# A nanobody against a Pseudomonas HPt domain

A leucine sat on the surface of a helix in the HPt domain-containing protein of an unclassified Pseudomonas, its nonpolar side chain set among glutamines, an arginine and an aspartate. This face of the target was the site for a designed nanobody. All structures and changes in binding described here came from computation, and none was checked by experiment.

Target sequence: MDALLLPVALREVFISTLRADIQRIEIALDTGNTLHAAQCFHSVAGALGVVNALPLARACVELENQLREQRPGSGLELQARQLAQRLTLFLDQLEQ

Starting nanobody: DVQLVESGGGLVQPGGSLRLSCAYSGSVDKVNAVDWYRQAPGKERELVAGILFRRGGRADSTNYADSVKGRFTISRDSAKNTVYLQMNSLKPEDTAVYYCNAFILRLVEEYDYWGQGTQVTVSS

The two are predicted to dock like this:
């Protein structure tokens, strides 16, 4: 059973913090700063792990590692944007 | 459970256009995103474009691979449960089988559903 470990009192701060991180990811990708994007995914992975959102947390760790390796022509930017969209969806679901 | 059917593929000359359709059915109200992938012979499947269905009055979010940006447009018609990929200025390197994928997130659970694909061939 997948249950989220997020106290109700912390929900708004958790959501607003992660939305800011997602925005930082988007800006980093827009400006070609892949190291900063990787740093933001690292922070997001940590927060997701604490609340037991493990599939998304693992995806963030994997993408962080790939971004730090920086393979030319790998399509990593689009994959990173897709993951950011999935994180946005996750937060939208928490907000409702 | 979601079923997807792609259509609209075919043979087209360089510079031509095609519109692909991805009709999804079943638990359609649960679909959160639809992504288009393509796979050319001998190559790995690659993500081409995606659309995220946002709720609460938020606009849908779209993204594109650099190789198709400015030429391809992804859109949806929610009344028809269909996502479109408008493909303009087609090049031989766009030749591939195109697949759509429906993504469902139910809090911490993720589900992906795939169509069977539709062939796009760009050739003189």

The leucine was target Leu89, flanked by Gln85, Arg86, Asp92 and Gln93, with Gln82 further along the helix and Phe90 and Leu56 offering more nonpolar surface. The binder, numbered sequentially rather than by an antibody scheme, met this site with all three CDR loops and part of its framework. Each variant was made from the incumbent, the best design up to that point, and compared with it.

## Leu52→Tyr, Arg58→Tyr and Leu105→Met

The variant combining Leu52→Tyr, Arg58→Tyr and Leu105→Met far outperformed the starting design in silico and became the incumbent. In CDR2, Tyr52 retained the leucine's packing against target Gln85 and Leu89 and also reached Gln82, while Tyr58 gave up a salt bridge to target Asp92 and found no lasting partner. In CDR3, Met105 traded target Leu89 for Leu56, keeping Phe90 and Gln93. Better packing may have outweighed the lost charge pair, but this variant could not apportion the credit.

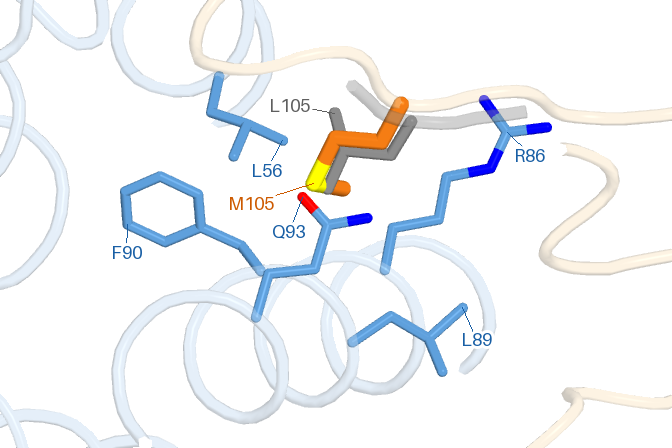
Binder Leu105→Met near target Leu56, Leu89, Phe90 and Gln93, with the old side chain gray, the new one orange and target residues blue. Throughout, dashed lines are the polar contacts of just the one model drawn; only those that persist from model to model count as bonds in the text.

## Asn32→Gly, Glu110→Tyr and Asp112→Ala

Together, Asn32→Gly, Glu110→Tyr and Asp112→Ala were predicted to be strongly deleterious. The binder could no longer be placed reliably on the target. Its Asp112 had formed a salt bridge with target Arg86, Glu110 had rested against target Pro55 and Leu56, and Asn32 had only grazed the site. Disruption of the CDR3 contacts was one possible cause.

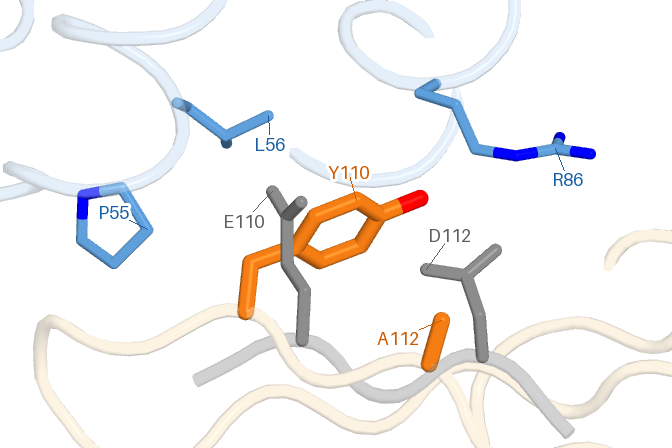
Binder Glu110→Tyr and Asp112→Ala with target Pro55, Leu56 and Arg86.

## Tyr52→Leu, Arg55→Lys and Val108→Ile

With Tyr52→Leu, Arg55→Lys and Val108→Ile, the modelled interaction became much weaker. Leu52 still lay against target Gln85 and Leu89 but fell short of Gln82. Lys55 lost the arginine's faint contact with target Asp92 and Gln96, and Ile108 kept target Asp2 while releasing Leu4. Loss of the aromatic ring was a plausible cause, though not isolated here.

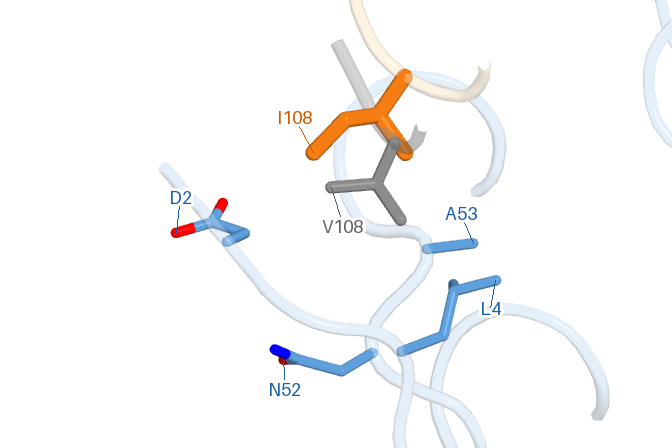
Binder Val108→Ile with target Asp2, Leu4, Asn52 and Ala53.

## Ala33→Leu

Ala33→Leu in CDR1 was predicted to be beneficial, and this variant became the incumbent. The alanine had scarcely reached target Leu89, whereas the leucine packed against Gln85, Arg86 and Leu89. It probably filled space beside the helix, where even glutamine and arginine offer nonpolar methylene groups. Nearby, binder Tyr52 left target Gln82 and gained a hydrogen bond to Asp92, binder Ser61 gained one to target Gln85, and binder Asp35 lost its salt bridge with target Arg86.

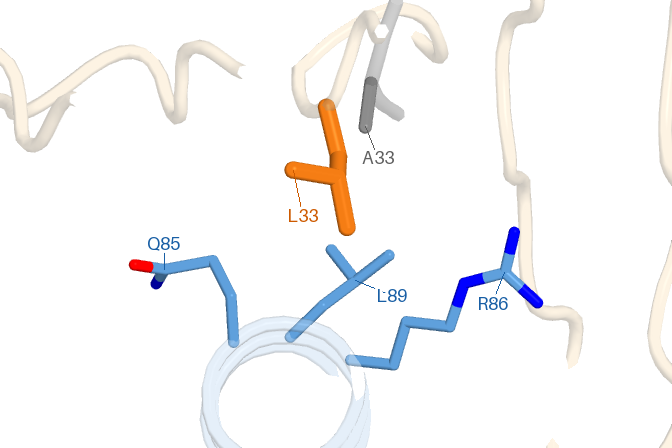
Binder Ala33→Leu with target Gln85, Arg86 and Leu89.

## Met105→Leu

The reversion Met105→Leu was predicted to be neutral, so methionine stayed. Both side chains lay against target Phe90. Methionine also reached target Leu56, while leucine turned to Leu89 and made a backbone hydrogen bond to Gln93. The two nonpolar arrangements appeared roughly equivalent.

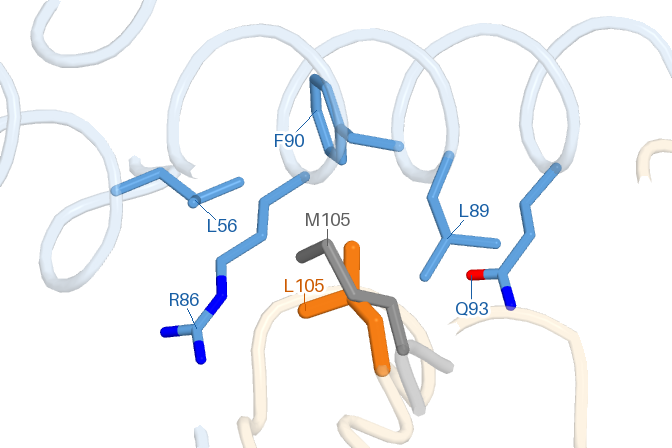
Binder Met105→Leu with target Leu56, Leu89, Phe90 and Gln93.

## Met105→Gln

The predicted effect of Met105→Gln was negative. Glutamine lost target Leu56 but contacted Leu89, Phe90 and Gln93, with a backbone hydrogen bond to the last. Since leucine had made a similar exchange without penalty, the likelier cost was polarity: an amide sheds water on entering a nonpolar patch and receives little in return.

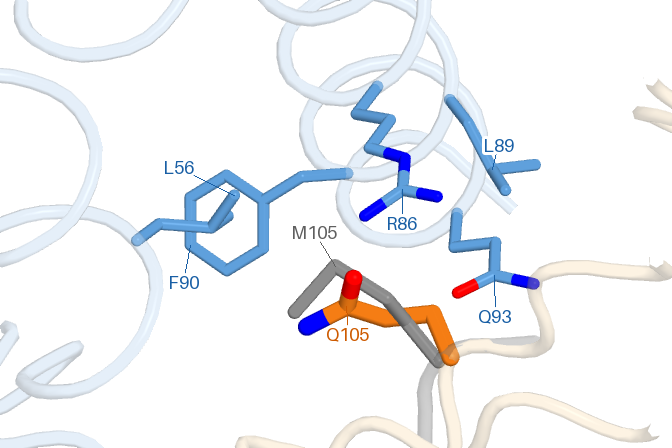
Binder Met105→Gln with target Leu56, Leu89, Phe90 and Gln93.

## Leu33→Gln, Tyr52→Phe and Asn101→Asp

The variant carrying Leu33→Gln, Tyr52→Phe and Asn101→Asp underperformed by a wide margin in silico. Gln33 replaced the leucine's broad packing with a hydrogen bond to target Arg86. Phe52 stayed against target Gln85 and Leu89 but lacked the hydroxyl that had bonded to Asp92. Asp101, like the asparagine, only brushed target Arg86. The new polar contacts apparently did not repay the combined losses.

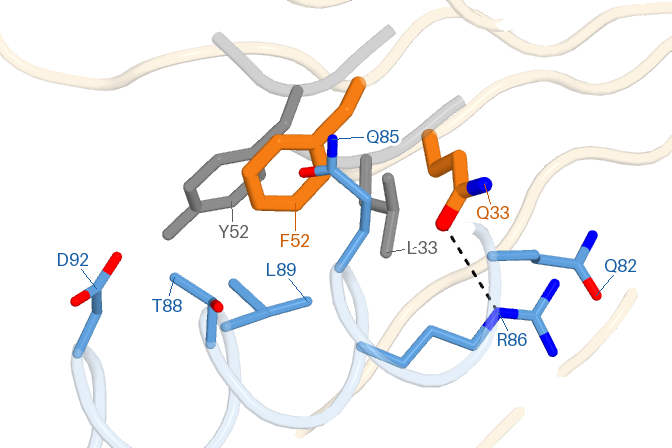
Binder Tyr52→Phe and Leu33→Gln with target Gln85, Arg86, Leu89 and Asp92.

## Arg55→Lys

On its own, Arg55→Lys left the modelled interaction about as strong as before and was not adopted. The CDR2 arginine had hydrogen-bonded to target Gln96, and the lysine had no stable partner. A bond to the target's last residue, probably mobile and well hydrated, seemed to be worth little.

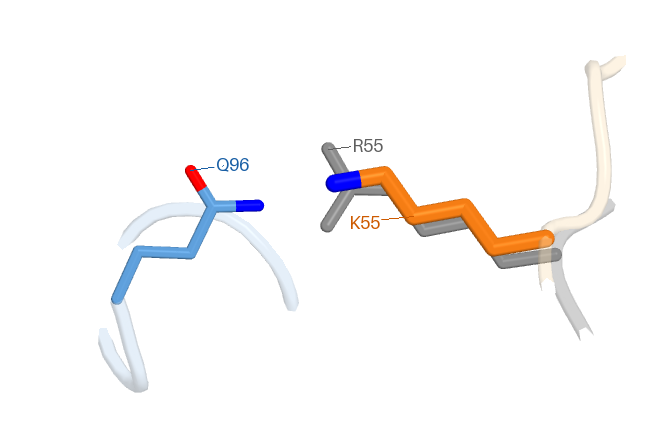
Binder Arg55→Lys with target Gln96.

## Val108→Ile

Val108→Ile had no appreciable predicted effect, and valine was retained. Isoleucine preserved the CDR3 contacts with target Asn52, Ala53 and Phe90 and added Ala3. There appeared to be room for the extra carbon but little reward for it.

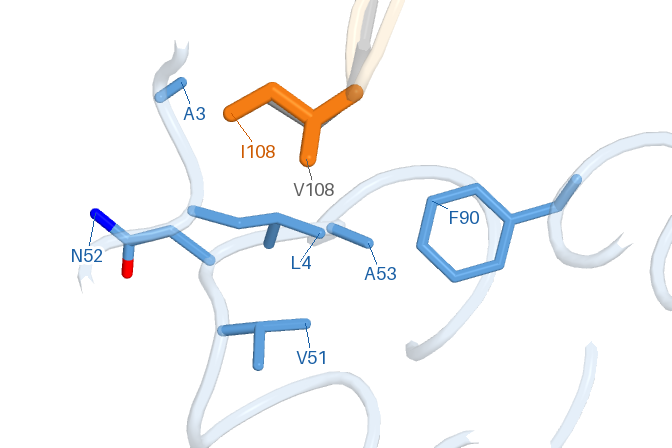
Binder Val108→Ile with target Ala3, Asn52, Ala53 and Phe90.

## Asn32→Leu, Phe103→Glu and Met105→Thr

Combining Asn32→Leu, Phe103→Glu and Met105→Thr had a large negative predicted effect. No dependable model of the complex emerged. In the incumbent, Phe103 had covered target Arg86 and Leu89, Met105 had covered target Leu56 and Phe90, and Asn32 had been marginal. Putting a charge and a short polar side chain into this nonpolar stretch of CDR3 probably undermined its packing.

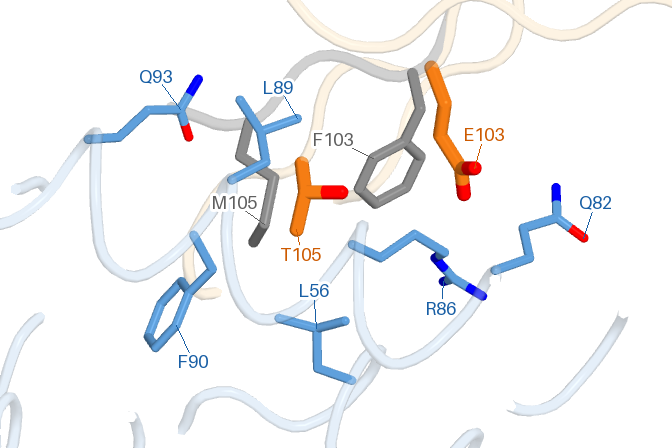
Binder Met105→Thr and Phe103→Glu with target Leu56, Arg86, Leu89 and Phe90.

## Tyr58→Arg

The reversion Tyr58→Arg performed on a par with the incumbent in silico, and tyrosine remained. Neither side chain engaged the target consistently, and the starting design's salt bridge to target Asp92 did not return. With reversions at binder positions 58 and 105 both neutral, Tyr52 became the likeliest source of the first variant's gain, although these comparisons were made with Leu33 present.

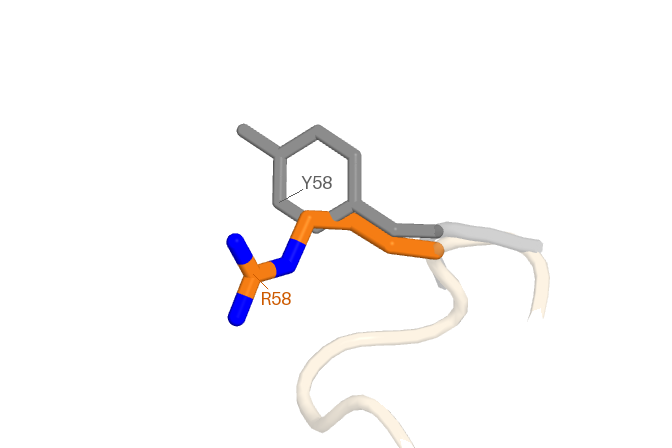
Binder Tyr58→Arg, with no target residue near enough to be drawn.

## Asp112→Asn

Asp112→Asn was predicted to be neutral and was not carried forward. The salt bridge from CDR3 to target Arg86 gave way to a glancing contact. Surface charge pairs often gain little over separately hydrated ions, which could explain this tolerance. A new backbone hydrogen bond from binder Met105 to target Gln93 may also have compensated.

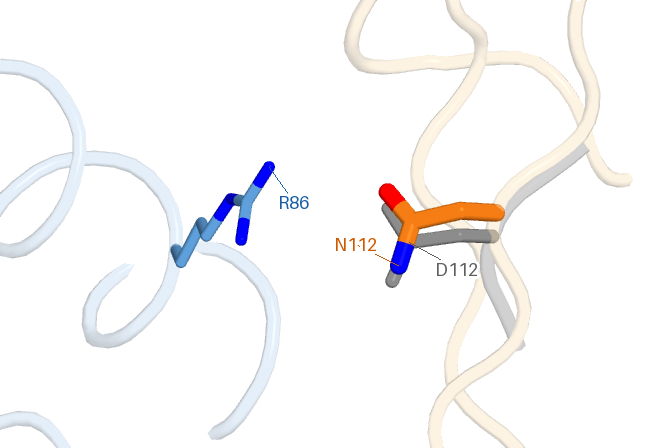
Binder Asp112→Asn with target Arg86.

## Tyr52→Gly, Leu107→Thr and Asp112→Tyr

The modelled interaction weakened greatly with Tyr52→Gly, Leu107→Thr and Asp112→Tyr. Gly52 lost target Leu89 and Asp92 and hardly reached Gln85. Thr107 kept its backbone hydrogen bond to target Gln93 but lost the leucine's packing against Leu4, and Tyr112 met target Arg86 with a hydrogen bond in place of a salt bridge. Binder Leu33 also came away from target Arg86 and Leu89, suggesting a wider loosening along the helix.

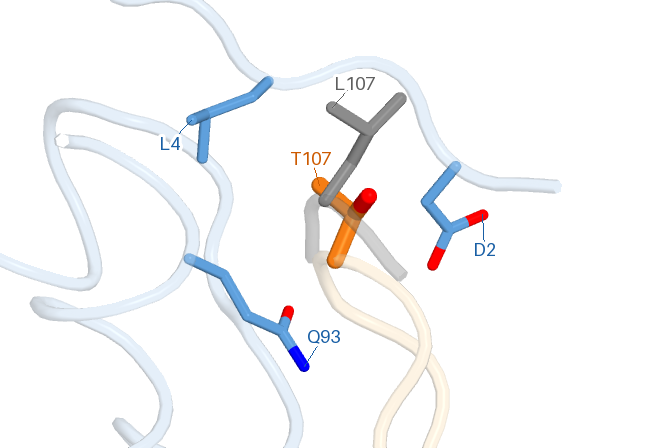
Binder Leu107→Thr with target Asp2, Leu4 and Gln93.

## Asp35→Gly

The single substitution Asp35→Gly was predicted to be strongly deleterious. The aspartate had hydrogen-bonded to target Gln82, and without it the binder's placement became uncertain. That bond may have been an anchor, or glycine may have loosened the strand at the end of CDR1. The contacts could not distinguish these explanations.

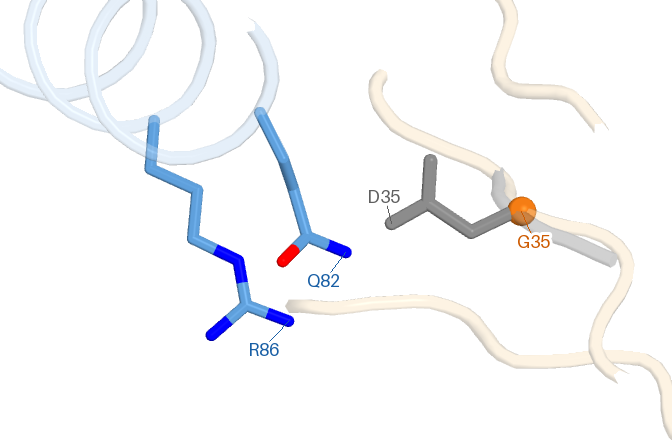
Binder Asp35→Gly, laid onto the earlier design's pose, with target Gln82 and Arg86.

## Tyr52→Gly

Tyr52→Gly alone fell far below the incumbent in silico. Packing against target Gln85 and Leu89 dwindled to a light touch, and the hydrogen bond to Asp92 disappeared. Binder Leu33 and Phe103 lost their hold on target Leu89 as well. This isolated the importance of the tyrosine and suggested that it helped organize the side chains around that leucine.

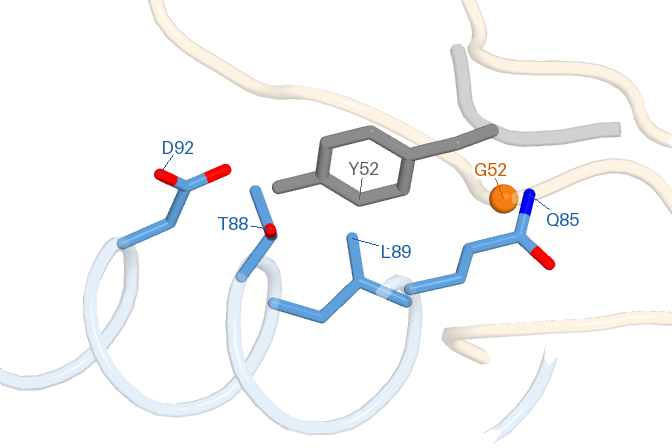
Binder Tyr52→Gly with target Gln85, Thr88, Leu89 and Asp92.

## Asn101→Trp, Phe103→Tyr and Val108→Ile

For Asn101→Trp, Phe103→Tyr and Val108→Ile, the predicted effect was strongly negative. Trp101 gained contact with target Gln82, Tyr103 kept target Arg86 and Leu89, and Ile108 held target Phe90 while exchanging Asn52 and Ala53 for Leu4. Binder Leu33, however, lost its packing against target Gln85, Arg86 and Leu89. As Val108→Ile had been neutral alone, added bulk at 101 or 103 may have crowded Leu33 out.

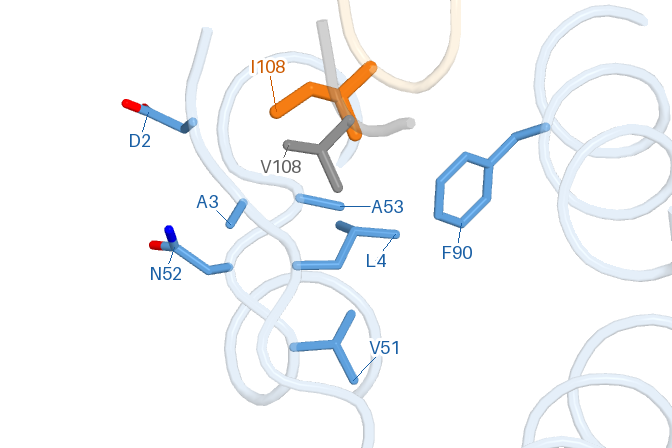
Binder Val108→Ile with target Leu4, Asn52, Ala53 and Phe90.

## Asp35→Asn, Tyr52→Asn and Phe103→Trp

A much weaker modelled interaction followed Asp35→Asn, Tyr52→Asn and Phe103→Trp. Asn35 merely skimmed target Gln82, and Asn52 offered a hydrogen bond to target Gln85 in place of the tyrosine's contacts. Trp103 retained target Arg86 but not Leu89, which binder Leu33 also released. Binder Asn32 and Met105 moved onto that leucine, apparently without making up the difference.

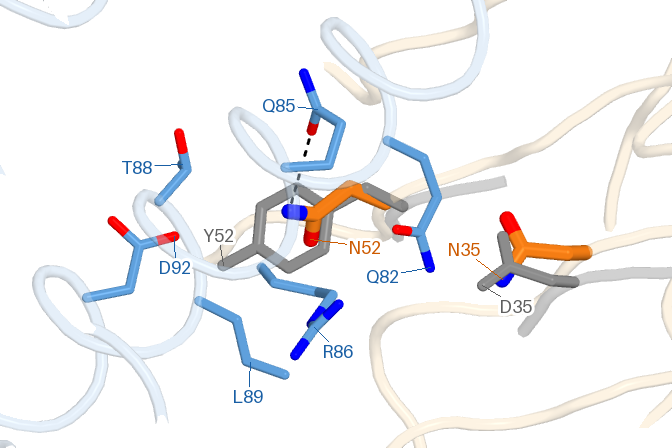
Binder Tyr52→Asn and Asp35→Asn with target Gln82, Gln85, Leu89 and Asp92.

## Leu33→Asp, Asp35→Glu and Asn101→Tyr

The variant with Leu33→Asp, Asp35→Glu and Asn101→Tyr heavily underperformed in silico. Asp33 and Glu35 both formed salt bridges with target Arg86, which Tyr101 only grazed, and Glu35 preserved the hydrogen bond to target Gln82. Yet the packing of binder Leu33 was gone, Phe103 left target Leu89, and Tyr52 lost its bond to target Asp92. Charge pairing seemed a poor replacement for nonpolar fit here.

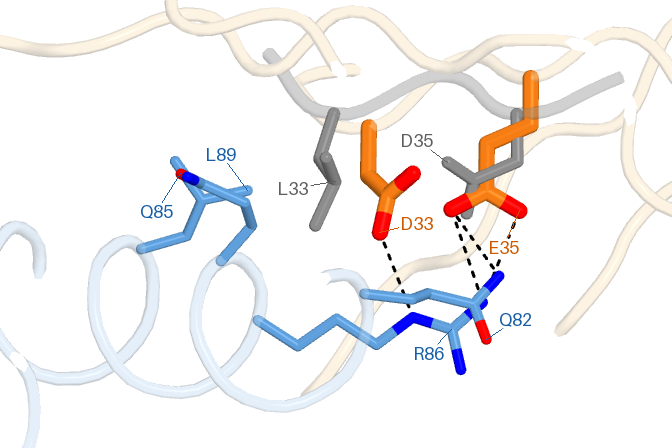
Binder Leu33→Asp and Asp35→Glu with target Gln82, Gln85, Arg86 and Leu89.

## The resulting design and the preferences of the site

The best design overall carried Ala33→Leu, Leu52→Tyr, Arg58→Tyr and Leu105→Met, and it far outperformed the starting nanobody in silico. Its interface was predicted with confidence.

Final nanobody: DVQLVESGGGLVQPGGSLRLSCAYSGSVDKVNLVDWYRQAPGKERELVAGIYFRRGGYADSTNYADSVKGRFTISRDSAKNTVYLQMNSLKPEDTAVYYCNAFIMRLVEEYDYWGQGTQVTVSS

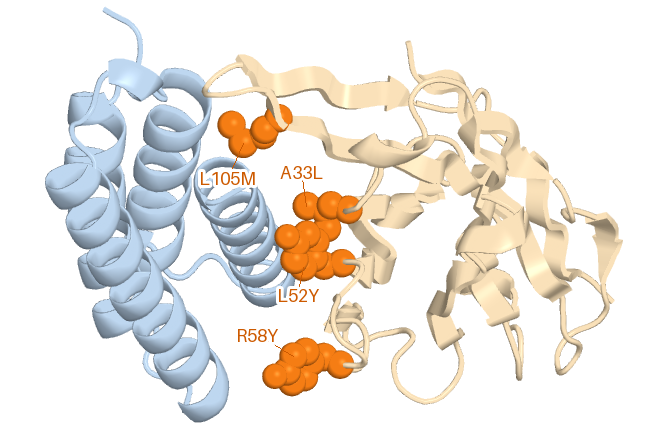
The final complex, with the target pale blue, the binder pale orange and the side chains that differ from the start as orange spheres.

Above all, the predictions favored close packing around target Leu89 and its neighbours Gln85 and Arg86. The binder supplied this with a leucine at 33 and a tyrosine at 52, whose hydroxyl could reach target Asp92. Binder Phe103 completed the cluster, although it was never varied alone. The predictions also favored aspartate at binder position 35, facing target Gln82, and a nonpolar methionine or leucine at 105 against target Phe90.

Binder positions 55, 58, 108 and 112 tolerated the single substitutions tried, even when a hydrogen bond or salt bridge was lost. The predictions disfavored glycine at 35 or 52 and glutamine at 105. On the less direct evidence of combined substitutions, they also disfavored bulky residues at 101 and polar or charged residues at 33, 52 or 103 that gave up packing against target Leu89.